Side-chain chemistry at a minibinder interface

The target is a beta-lactamase hydrolase domain-containing protein from Rhodobacterales, possibly a single domain of it, with this sequence: MDIKTITDTYAVSAQIEPNDVQALVDAGFTTVICNRPDSEVPPALQAAEIKAAVEAAGLKFVINPVVHGQLTQDILDIQAREIETATGKCFAYCASGNRS

The starting binder was an 89-residue minibinder: DEEEARKLMKKFRRSADSPGFEEVFQELIALARKLAEEGKKDEAERILKRLLQVLEELLKENPPNRAKYRAMFREVLLFFFLIFIKEDQ

Predicted starting complex, target first:
Amino acid sequence: MDIKTITDTYAVSAQIEPNDVQALVDAGFTTVICNRPDSEVPPALQAAEIKAAVEAAGLKFVINPVVHGQLTQDILDIQAREIETATGKCFAYCASGNRS
Amino acid sequence: DEEEARKLMKKFRRSADSPGFEEVFQELIALARKLAEEGKKDEAERILKRLLQVLEELLKENPPNRAKYRAMFREVLLFFFLIFIKEDQ
Repeated sequence: MDIKTITDTYAVSAQIEPNDVQALVDAGFTTVICNRPDSEVPPALQAAEIKAAVEAAGLKFVINPVVHGQLTQDILDIQAREIETATGKCFAYCASGNRS
Repeated sequence: DEEEARKLMKKFRRSADSPGFEEVFQELIALARKLAEEGKKDEAERILKRLLQVLEELLKENPPNRAKYRAMFREVLLFFFLIFIKEDQ
């Protein structure tokens, strides 16, 4: 898992797996945002599976999918709100293309 | 043009709540866009990261211009999504 730190309280990465959640807990994250639509992921990595692991570890899970660069005001409002209101650090993962 | 970015970022910090703040913000966004178009993605990301950091600090102070700073924060997040999240269709 390659975490890119953005601010003191916000970091991002590509797709995570259920086994990555403990590292997020250990680093002080309390909110996980899924920016990836389920249509882009195999079933084992879809939001429900990641949500189950995240919530089992006691973290908040937020579904805020971004479809093919379609960024709406609602998506940006949710992202900013969760970053501002997280009690610890906020982590977001996206559908990073492996074509780069 | 790292020197231009440093000067603009220093001006950005100093101009909080001032009439020129939004203009300096747009100059920094334009510089980041230019750098990304030139293939200097790391330099563009550094500008955007610093903008988010400054705006986050300002928002923590619960300023009278919260709505304006929040809108700027969202605009920088938009650009980060464009750089970081793949948009190939």

The binder met the target through its third and fourth helices. Helix 3 lay along the target segment from Lys4 to Thr9. Helix 4 faced the target helix running from Leu76 to Glu84 and reached target Leu71, Val12 and Cys94. All structures and binding outcomes here were predicted by a model, and none was measured in an assay. Each design was made from, and compared with, the best one so far, called the parent.

The first design carried L52I, in helix 3, where the leucine rested against target Ile6. Applied to this binder, the mutation was predicted to be detrimental to binding. The variant had no reliable placement on the target. Isoleucine branches closer to the backbone than leucine and may have fitted the helix less well.

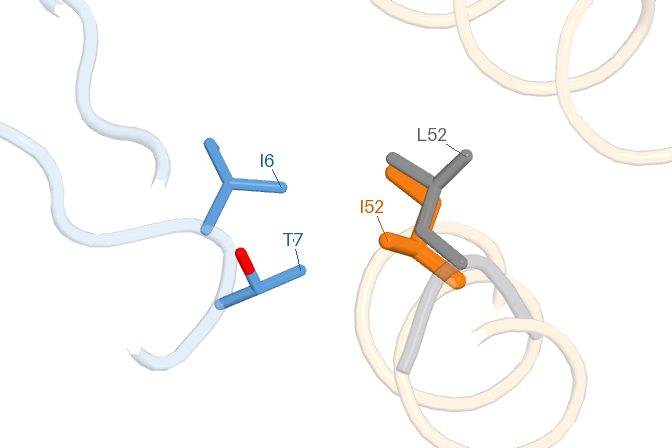
L52I near target Ile6 and Thr7, with the old side chain gray, the new one orange and target residues blue. Here and below, any dashes link polar atoms that lie close in one sampled model; the text follows the consensus of the predictions, so the two can differ.

The second design combined E45M, R74K, F84Y and I85M. Binder Glu45 had formed a salt bridge with target Lys4, and Arg74 another with target Asp77 while touching Leu76. Binder Phe84 lay on target Val12, Ser13 and Cys94, and Ile85 had no lasting partner. In prediction, the variant performed far better than the parent and replaced it. Met45 made no stable contact, while Lys74 kept its salt bridge and added target Ala80. Tyr84 lay against target Asn98, Arg99 and Ser100, and Met85 reached target Val66, His68 and Arg99. Broader coverage by helix 4 may explain the gain, though no single mutation could be credited.

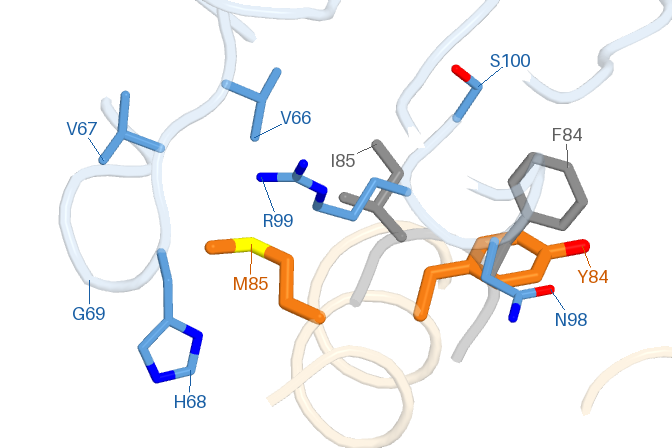
F84Y and I85M beside target Val66, His68 and Asn98 to Ser100.

Next came K49I, K60E and F73Y. Binder Lys49 touched target Ile6, Lys60 grazed target Thr9, and Phe73 sat on target Ala80 and Ile83. Versus the parent, this variant was predicted to be much the weaker binder. Ile49 kept its contact, Glu60 had none, and Tyr73 lost target Ala80. A hydroxyl on that nonpolar patch, or an added acid near an acidic surface, could have been responsible.

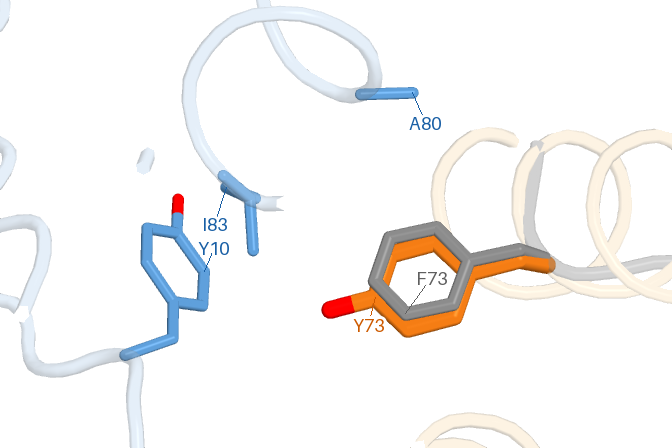
F73Y with target Tyr10, Ala80 and Ile83.

The fourth design carried L59Y, L77V, Y84H and D88S. Binder Leu59 brushed target Glu84, Leu77 covered target Gln79, Ala80 and Ile83, and Tyr84 met target Asn98 to Ser100. Binder Asp88 hydrogen-bonded to target Ser96 and Asn98 and paired with Arg99. Predicted binding after these mutations was far weaker, with no dependable pose. Shortening three contacting side chains plausibly removed too much support.

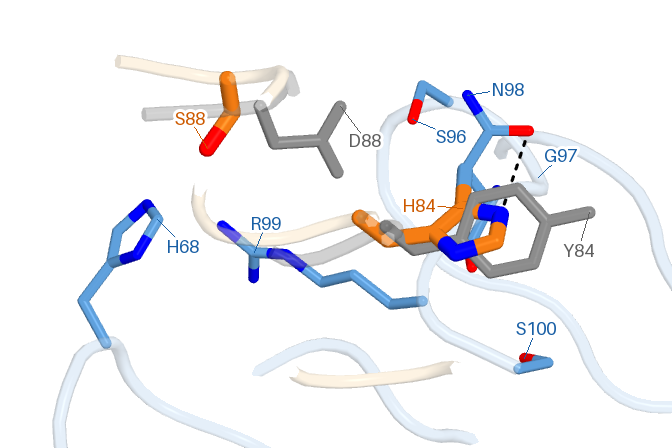
D88S and Y84H near target His68 and Ser96 to Ser100.

R70M, F81Y and D88E followed. Binder Arg70 and Asp88 formed salt bridges with target Glu84 and Arg99, respectively, and Phe81 spread across target Val66, Leu71, Leu76, Gln79, Arg99 and Ser100. In the computational screen, the set was predicted to weaken binding greatly. Met70 touched target Ala80 and Glu84, with binder Arg66 taking over the salt bridge. Tyr81 met only target Gly69 and Leu71, and Glu88 scarcely reached the target. Poorer packing and lost polar bonds were both possible causes.

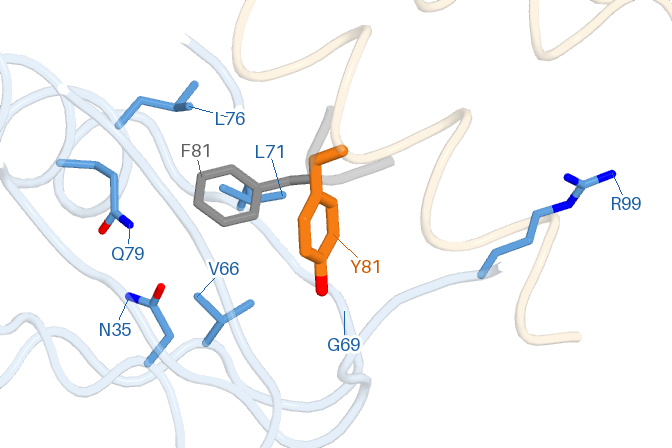
F81Y among target Val66, Gly69, Leu71, Leu76, Gln79 and Arg99.

The sixth design combined E56G, R70L, L77Y and Y84F. Binder Glu56 hydrogen-bonded to target Thr7 and Thr9, Arg70 paired with target Glu84, Leu77 lay on the target helix, and Tyr84 lay by target Arg99. The model indicated a severely weakened interface and could not place the binder with confidence. Lost polar partners or crowding at position 77 might have contributed.

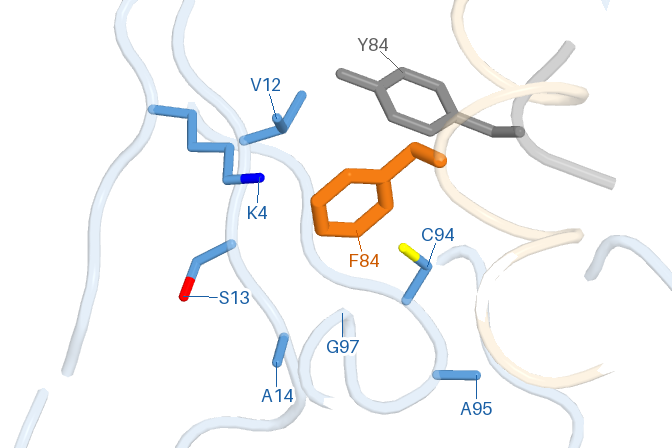
Y84F near target Lys4, Val12 to Ala14 and Cys94.

F81L was then tested alone, replacing the ring that spanned target Val66, Leu71, Leu76, Gln79, Arg99 and Ser100. The mutation was predicted to be beneficial for binding, and this design became the parent. Leu81 touched only target Leu71, while binder Leu77 gained target Leu76 and Tyr84 gained target Lys4. A smaller nonpolar side chain may have let helix 4 settle more comfortably, despite making fewer contacts itself.

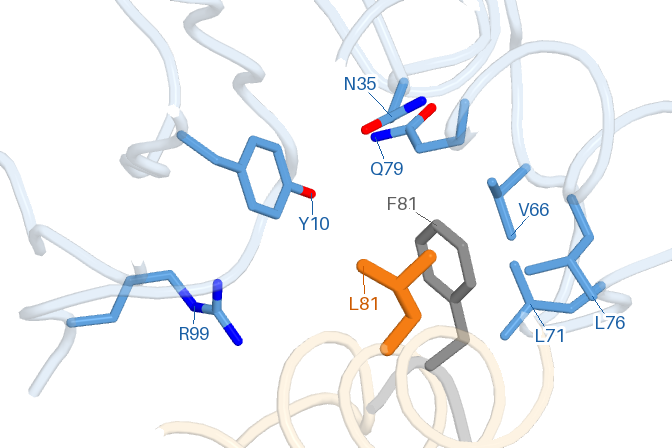
F81L with target Val66, Leu71, Leu76, Gln79 and Arg99.

L81N changed that same leucine, which rested on target Leu71. In prediction, the variant performed far worse than the parent. Asn81 still touched target Leu71, but the binder shifted and Gln53 lost its hydrogen bond to the backbone of target Ile6. Asparagine is close to leucine in size, so the likely cost was placing a polar amide against a nonpolar surface.

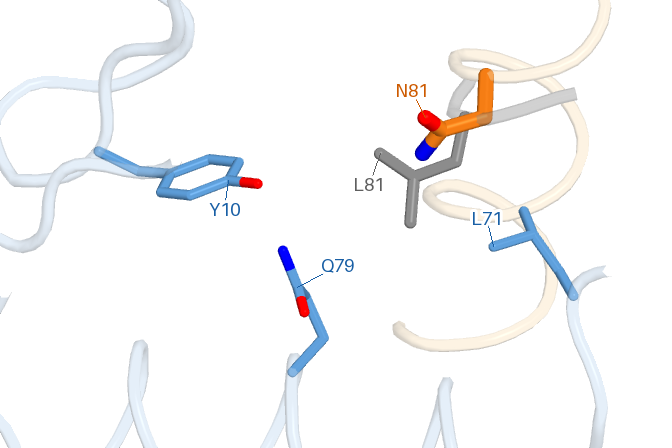
L81N beside target Tyr10, Leu71 and Gln79.

The ninth design carried D1S, E56L and D88N. Binder Asp1 had no regular target partner, and Asp88 by now only grazed target Arg99. Binder Glu56 hydrogen-bonded to target Thr7, Thr9 and the Asp8 backbone, but sat near the negative charge of Asp8. Versus the parent, this variant was predicted to be the stronger binder, and it was carried forward. Ser1 stayed out of contact, Leu56 packed against target Thr7 and Ile83, and Asn88 met target Ser96 and Gly97. Binder Gln53 traded its hydrogen bond to target Ile6 for bonds to Asp8. Relief of charge repulsion was a plausible, though unisolated, cause.

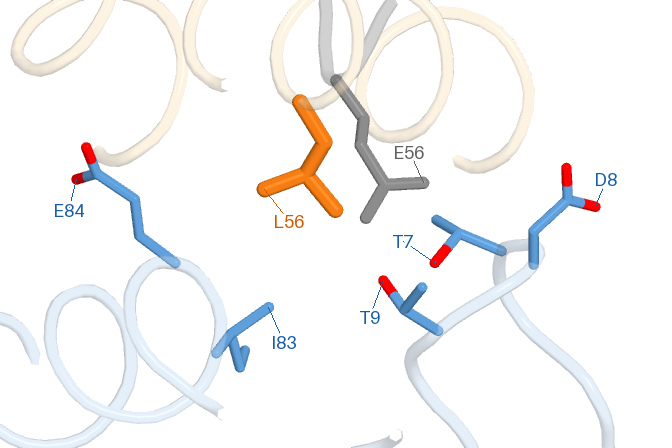
E56L with target Thr7, Asp8, Thr9, Ile83 and Glu84.

Q89S altered the binder's last residue, which just brushed target Arg99. Predicted binding afterward was about the same, and the parent was retained. Ser89 made no lasting contact, and binder Asn88 left target Ser96 and Gly97, suggesting that this end contributed little.

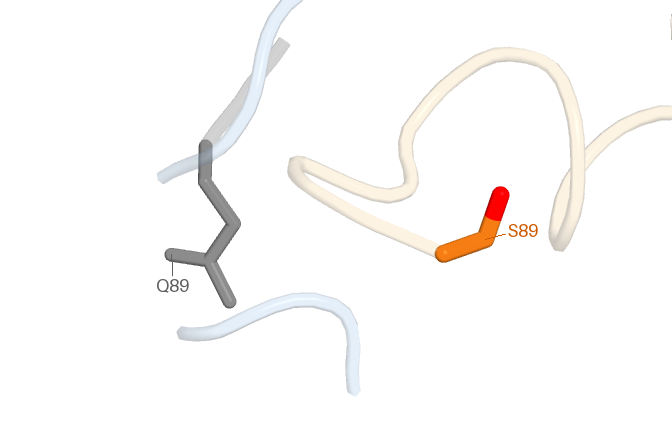
Q89S, with the old binder laid onto the new pose and no target residue close enough to draw.

The next design combined K49R, L59Y, F73M and M85A. Binder Lys49 touched target Ile6, Leu59 touched target Glu84, Phe73 covered target Ala80 and Ile83, and Met85 met target Asn35 and Val66. The screen predicted much weaker binding and gave no trustworthy pose. Reduced nonpolar bulk at positions 73 and 85, or added bulk at 59, could have been the cause.

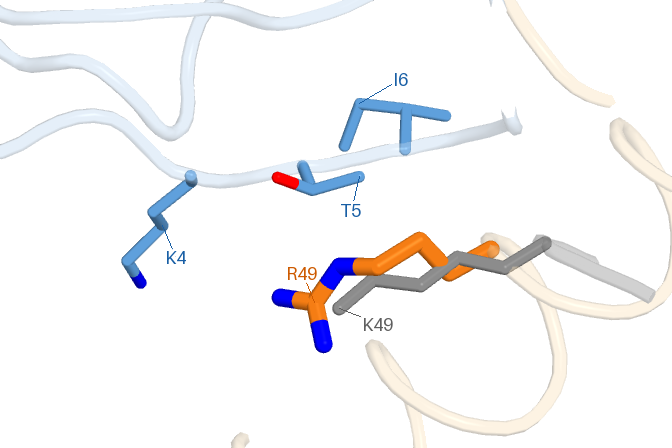
K49R near target Lys4, Thr5 and Ile6.

The twelfth design carried L59Y, R70K and L81F. Binder Leu59 and Arg70 both leaned on target Glu84, the arginine through a salt bridge, while Leu81 touched target Leu71. The model indicated a greatly weakened interface. Yet Tyr59 hydrogen-bonded to target Glu84, Lys70 kept the salt bridge, and Phe81 added target Gln79. Meanwhile binder Leu56 lost target Thr7 and Ile83, and Leu77 also lost Ile83. The larger rings may have pried the central leucines away.

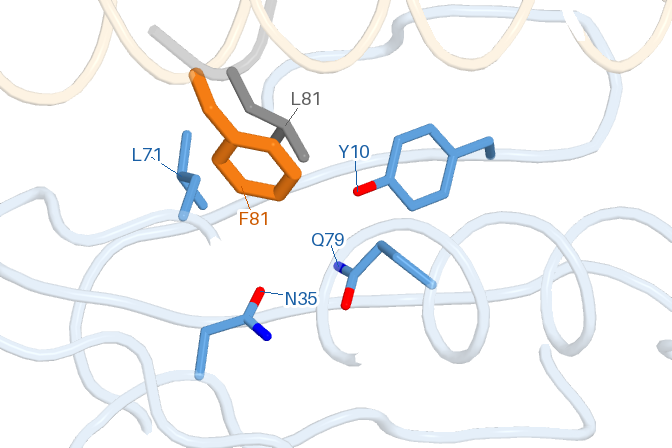
L81F with target Tyr10, Asn35, Leu71 and Gln79.

L78G removed a side chain that lay against target Leu71 and Leu76. Applied to this parent, it was predicted to be roughly neutral and was not kept. Gly78 barely reached either leucine, while binder Lys74 gained a hydrogen bond to target Gln73. That bond may have compensated, or the original packing may have mattered little.

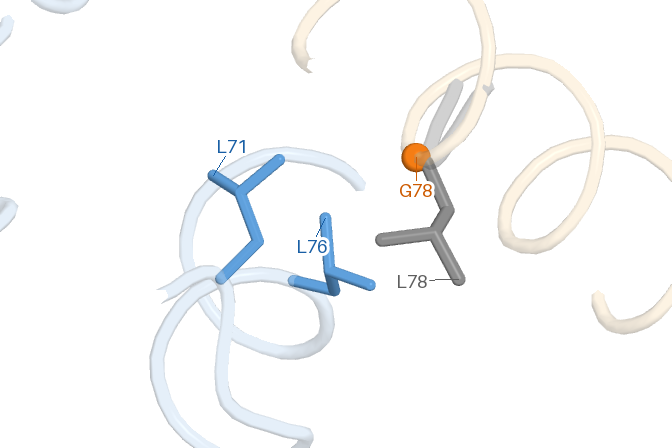
L78G beside target Leu71 and Leu76.

Q53D, L77M and L81F came next. Binder Gln53 hydrogen-bonded to target Asp8, Leu77 nestled among target Tyr10, Leu76, Gln79, Ala80 and Ile83, and Leu81 touched target Leu71. In prediction, the variant performed far worse than the parent. Asp53 kept a backbone hydrogen bond but brought a like charge near target Asp8. Met77 retained only target Gln79 and Ile83, and Phe81 added target Gly69 and Arg99. Repulsion and looser central packing probably both counted.

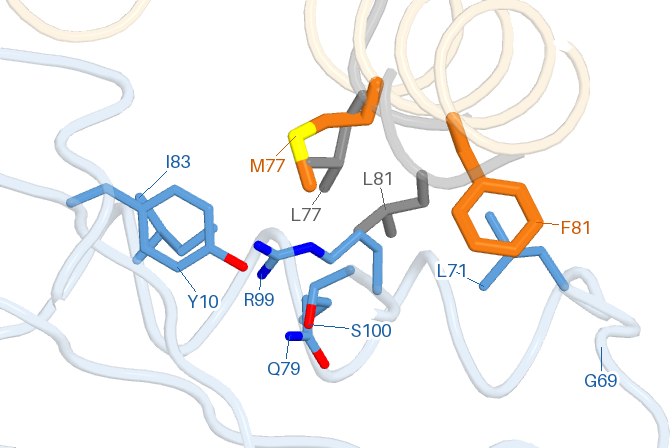
L77M and L81F with target Tyr10, Gly69, Leu71, Gln79, Ile83 and Arg99.

L82E replaced another binder leucine touching target Leu71. Versus the parent, the variant was predicted to be about an equally good binder, so the parent stayed. Glu82 still touched target Leu71. Position 82 probably lay at the rim, where a charged tip could remain in water.

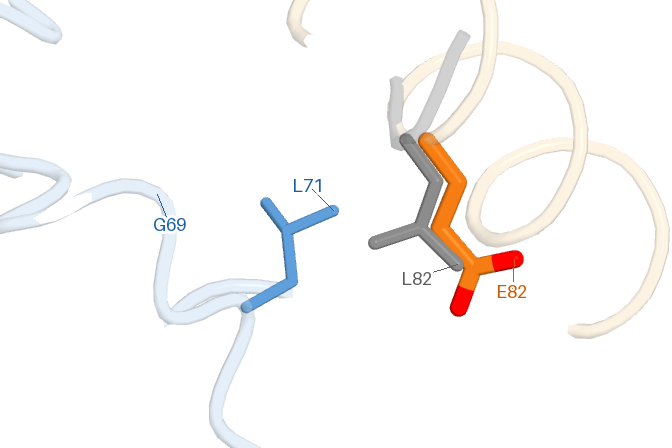
L82E near target Gly69 and Leu71.

The sixteenth design combined Q53F, L81I, L82I and N88H. Binder Gln53 bonded to target Asp8, both leucines touched target Leu71, and Asn88 met target Ser96 and Gly97. Predicted binding after these mutations was far weaker, and the placement was uncertain. Phenylalanine cannot make glutamine's side-chain hydrogen bonds, and adjacent isoleucines may have suited the helix poorly.

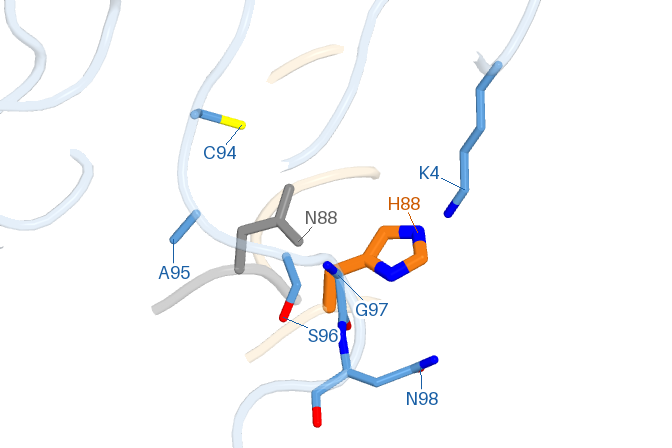
N88H, with the variant laid onto the parent's pose, near target Lys4 and Cys94 to Asn98.

K60R, F73I, L77M and E87Q followed. Binder Lys60 hydrogen-bonded to the backbone of target Glu84, Phe73 and Leu77 shared target Ala80 and Ile83, and Glu87 grazed target Arg99. The screen predicted a large loss of binding. Arg60 and Gln87 had no stable partners, Ile73 hardly reached target Ala80, and Met77 again held only target Gln79 and Ile83. Thinner packing on the target helix was a likely contributor.

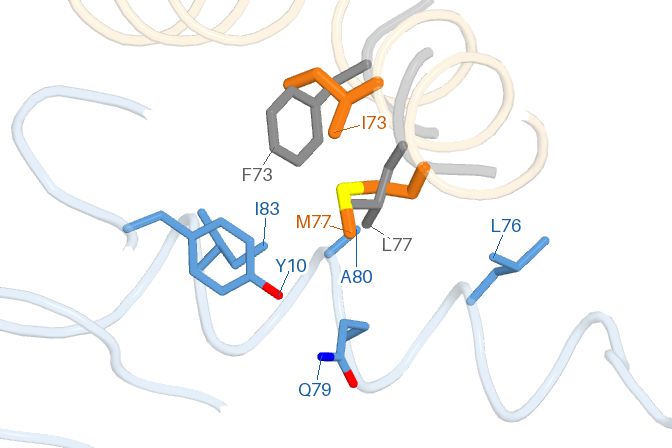
L77M and F73I with target Tyr10, Leu76, Gln79, Ala80 and Ile83.

D42E lengthened a helix 3 residue that had no consistent target contact. The model indicated an interface of about the same strength, and the mutation was not kept. Glu42 only brushed target Lys4, apparently too lightly to help.

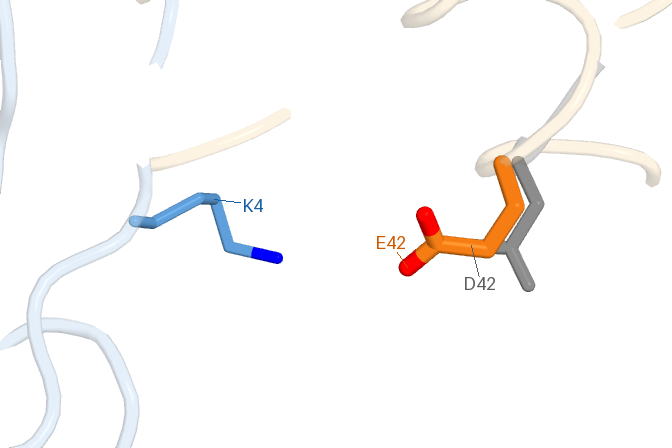
D42E near target Lys4.

F79L changed a helix 4 residue that also lacked a regular target partner. It was predicted to be about neutral for binding, and the parent stood. Leu79 likewise stayed off the target, consistent with a position outside the interface.

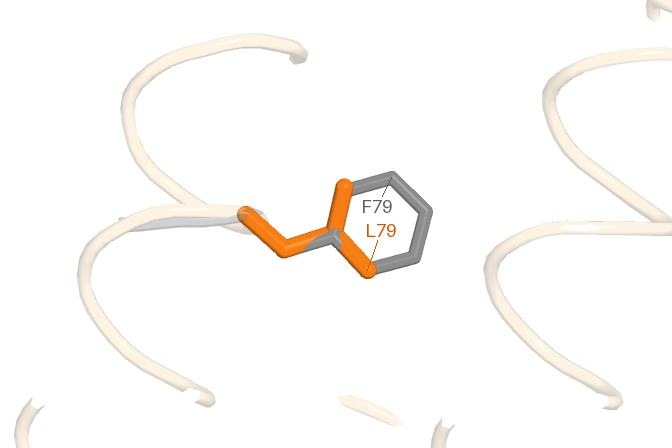
F79L, with no target residue close enough to draw.

The best design overall was the ninth, carrying D1S, E45M, E56L, R74K, F81L, F84Y, I85M and D88N. It was predicted to bind far better than the start, with a confidently modelled interface. Its sequence was: SEEEARKLMKKFRRSADSPGFEEVFQELIALARKLAEEGKKDEAMRILKRLLQVLLELLKENPPNRAKYRAMFKEVLLFFLLIYMKENQ

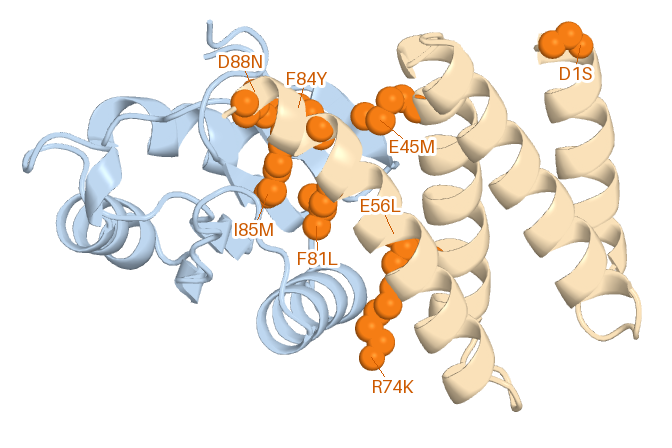
The final complex, with the target pale blue, the binder pale orange and side chains that differ from the start as orange spheres.

Taken together, the predictions favored a nonpolar center, with binder Leu56, Phe73 and Leu77 gathered around target Ile83. The clearest single-position evidence was at binder position 81, where leucine against target Leu71 was preferred to both bulky phenylalanine and polar asparagine. Leucine also did better than isoleucine at 52. Binder Tyr84 and Met85 extended the surface to target Val12, Asn35 and Val66, though their individual worth was not isolated.

Around that center, the favored design placed positive side chains at binder positions 70 and 74, opposite target Glu84 and Asp77, and a neutral hydrogen-bonding glutamine at 53, opposite target Asp8. Binder positions 42, 78, 79, 82 and 89 tolerated the substitutions tried. On the evidence of combined mutations only, the predictions argued against acids at 53 and 56, tyrosine at 59, and replacing Phe73 or Leu77.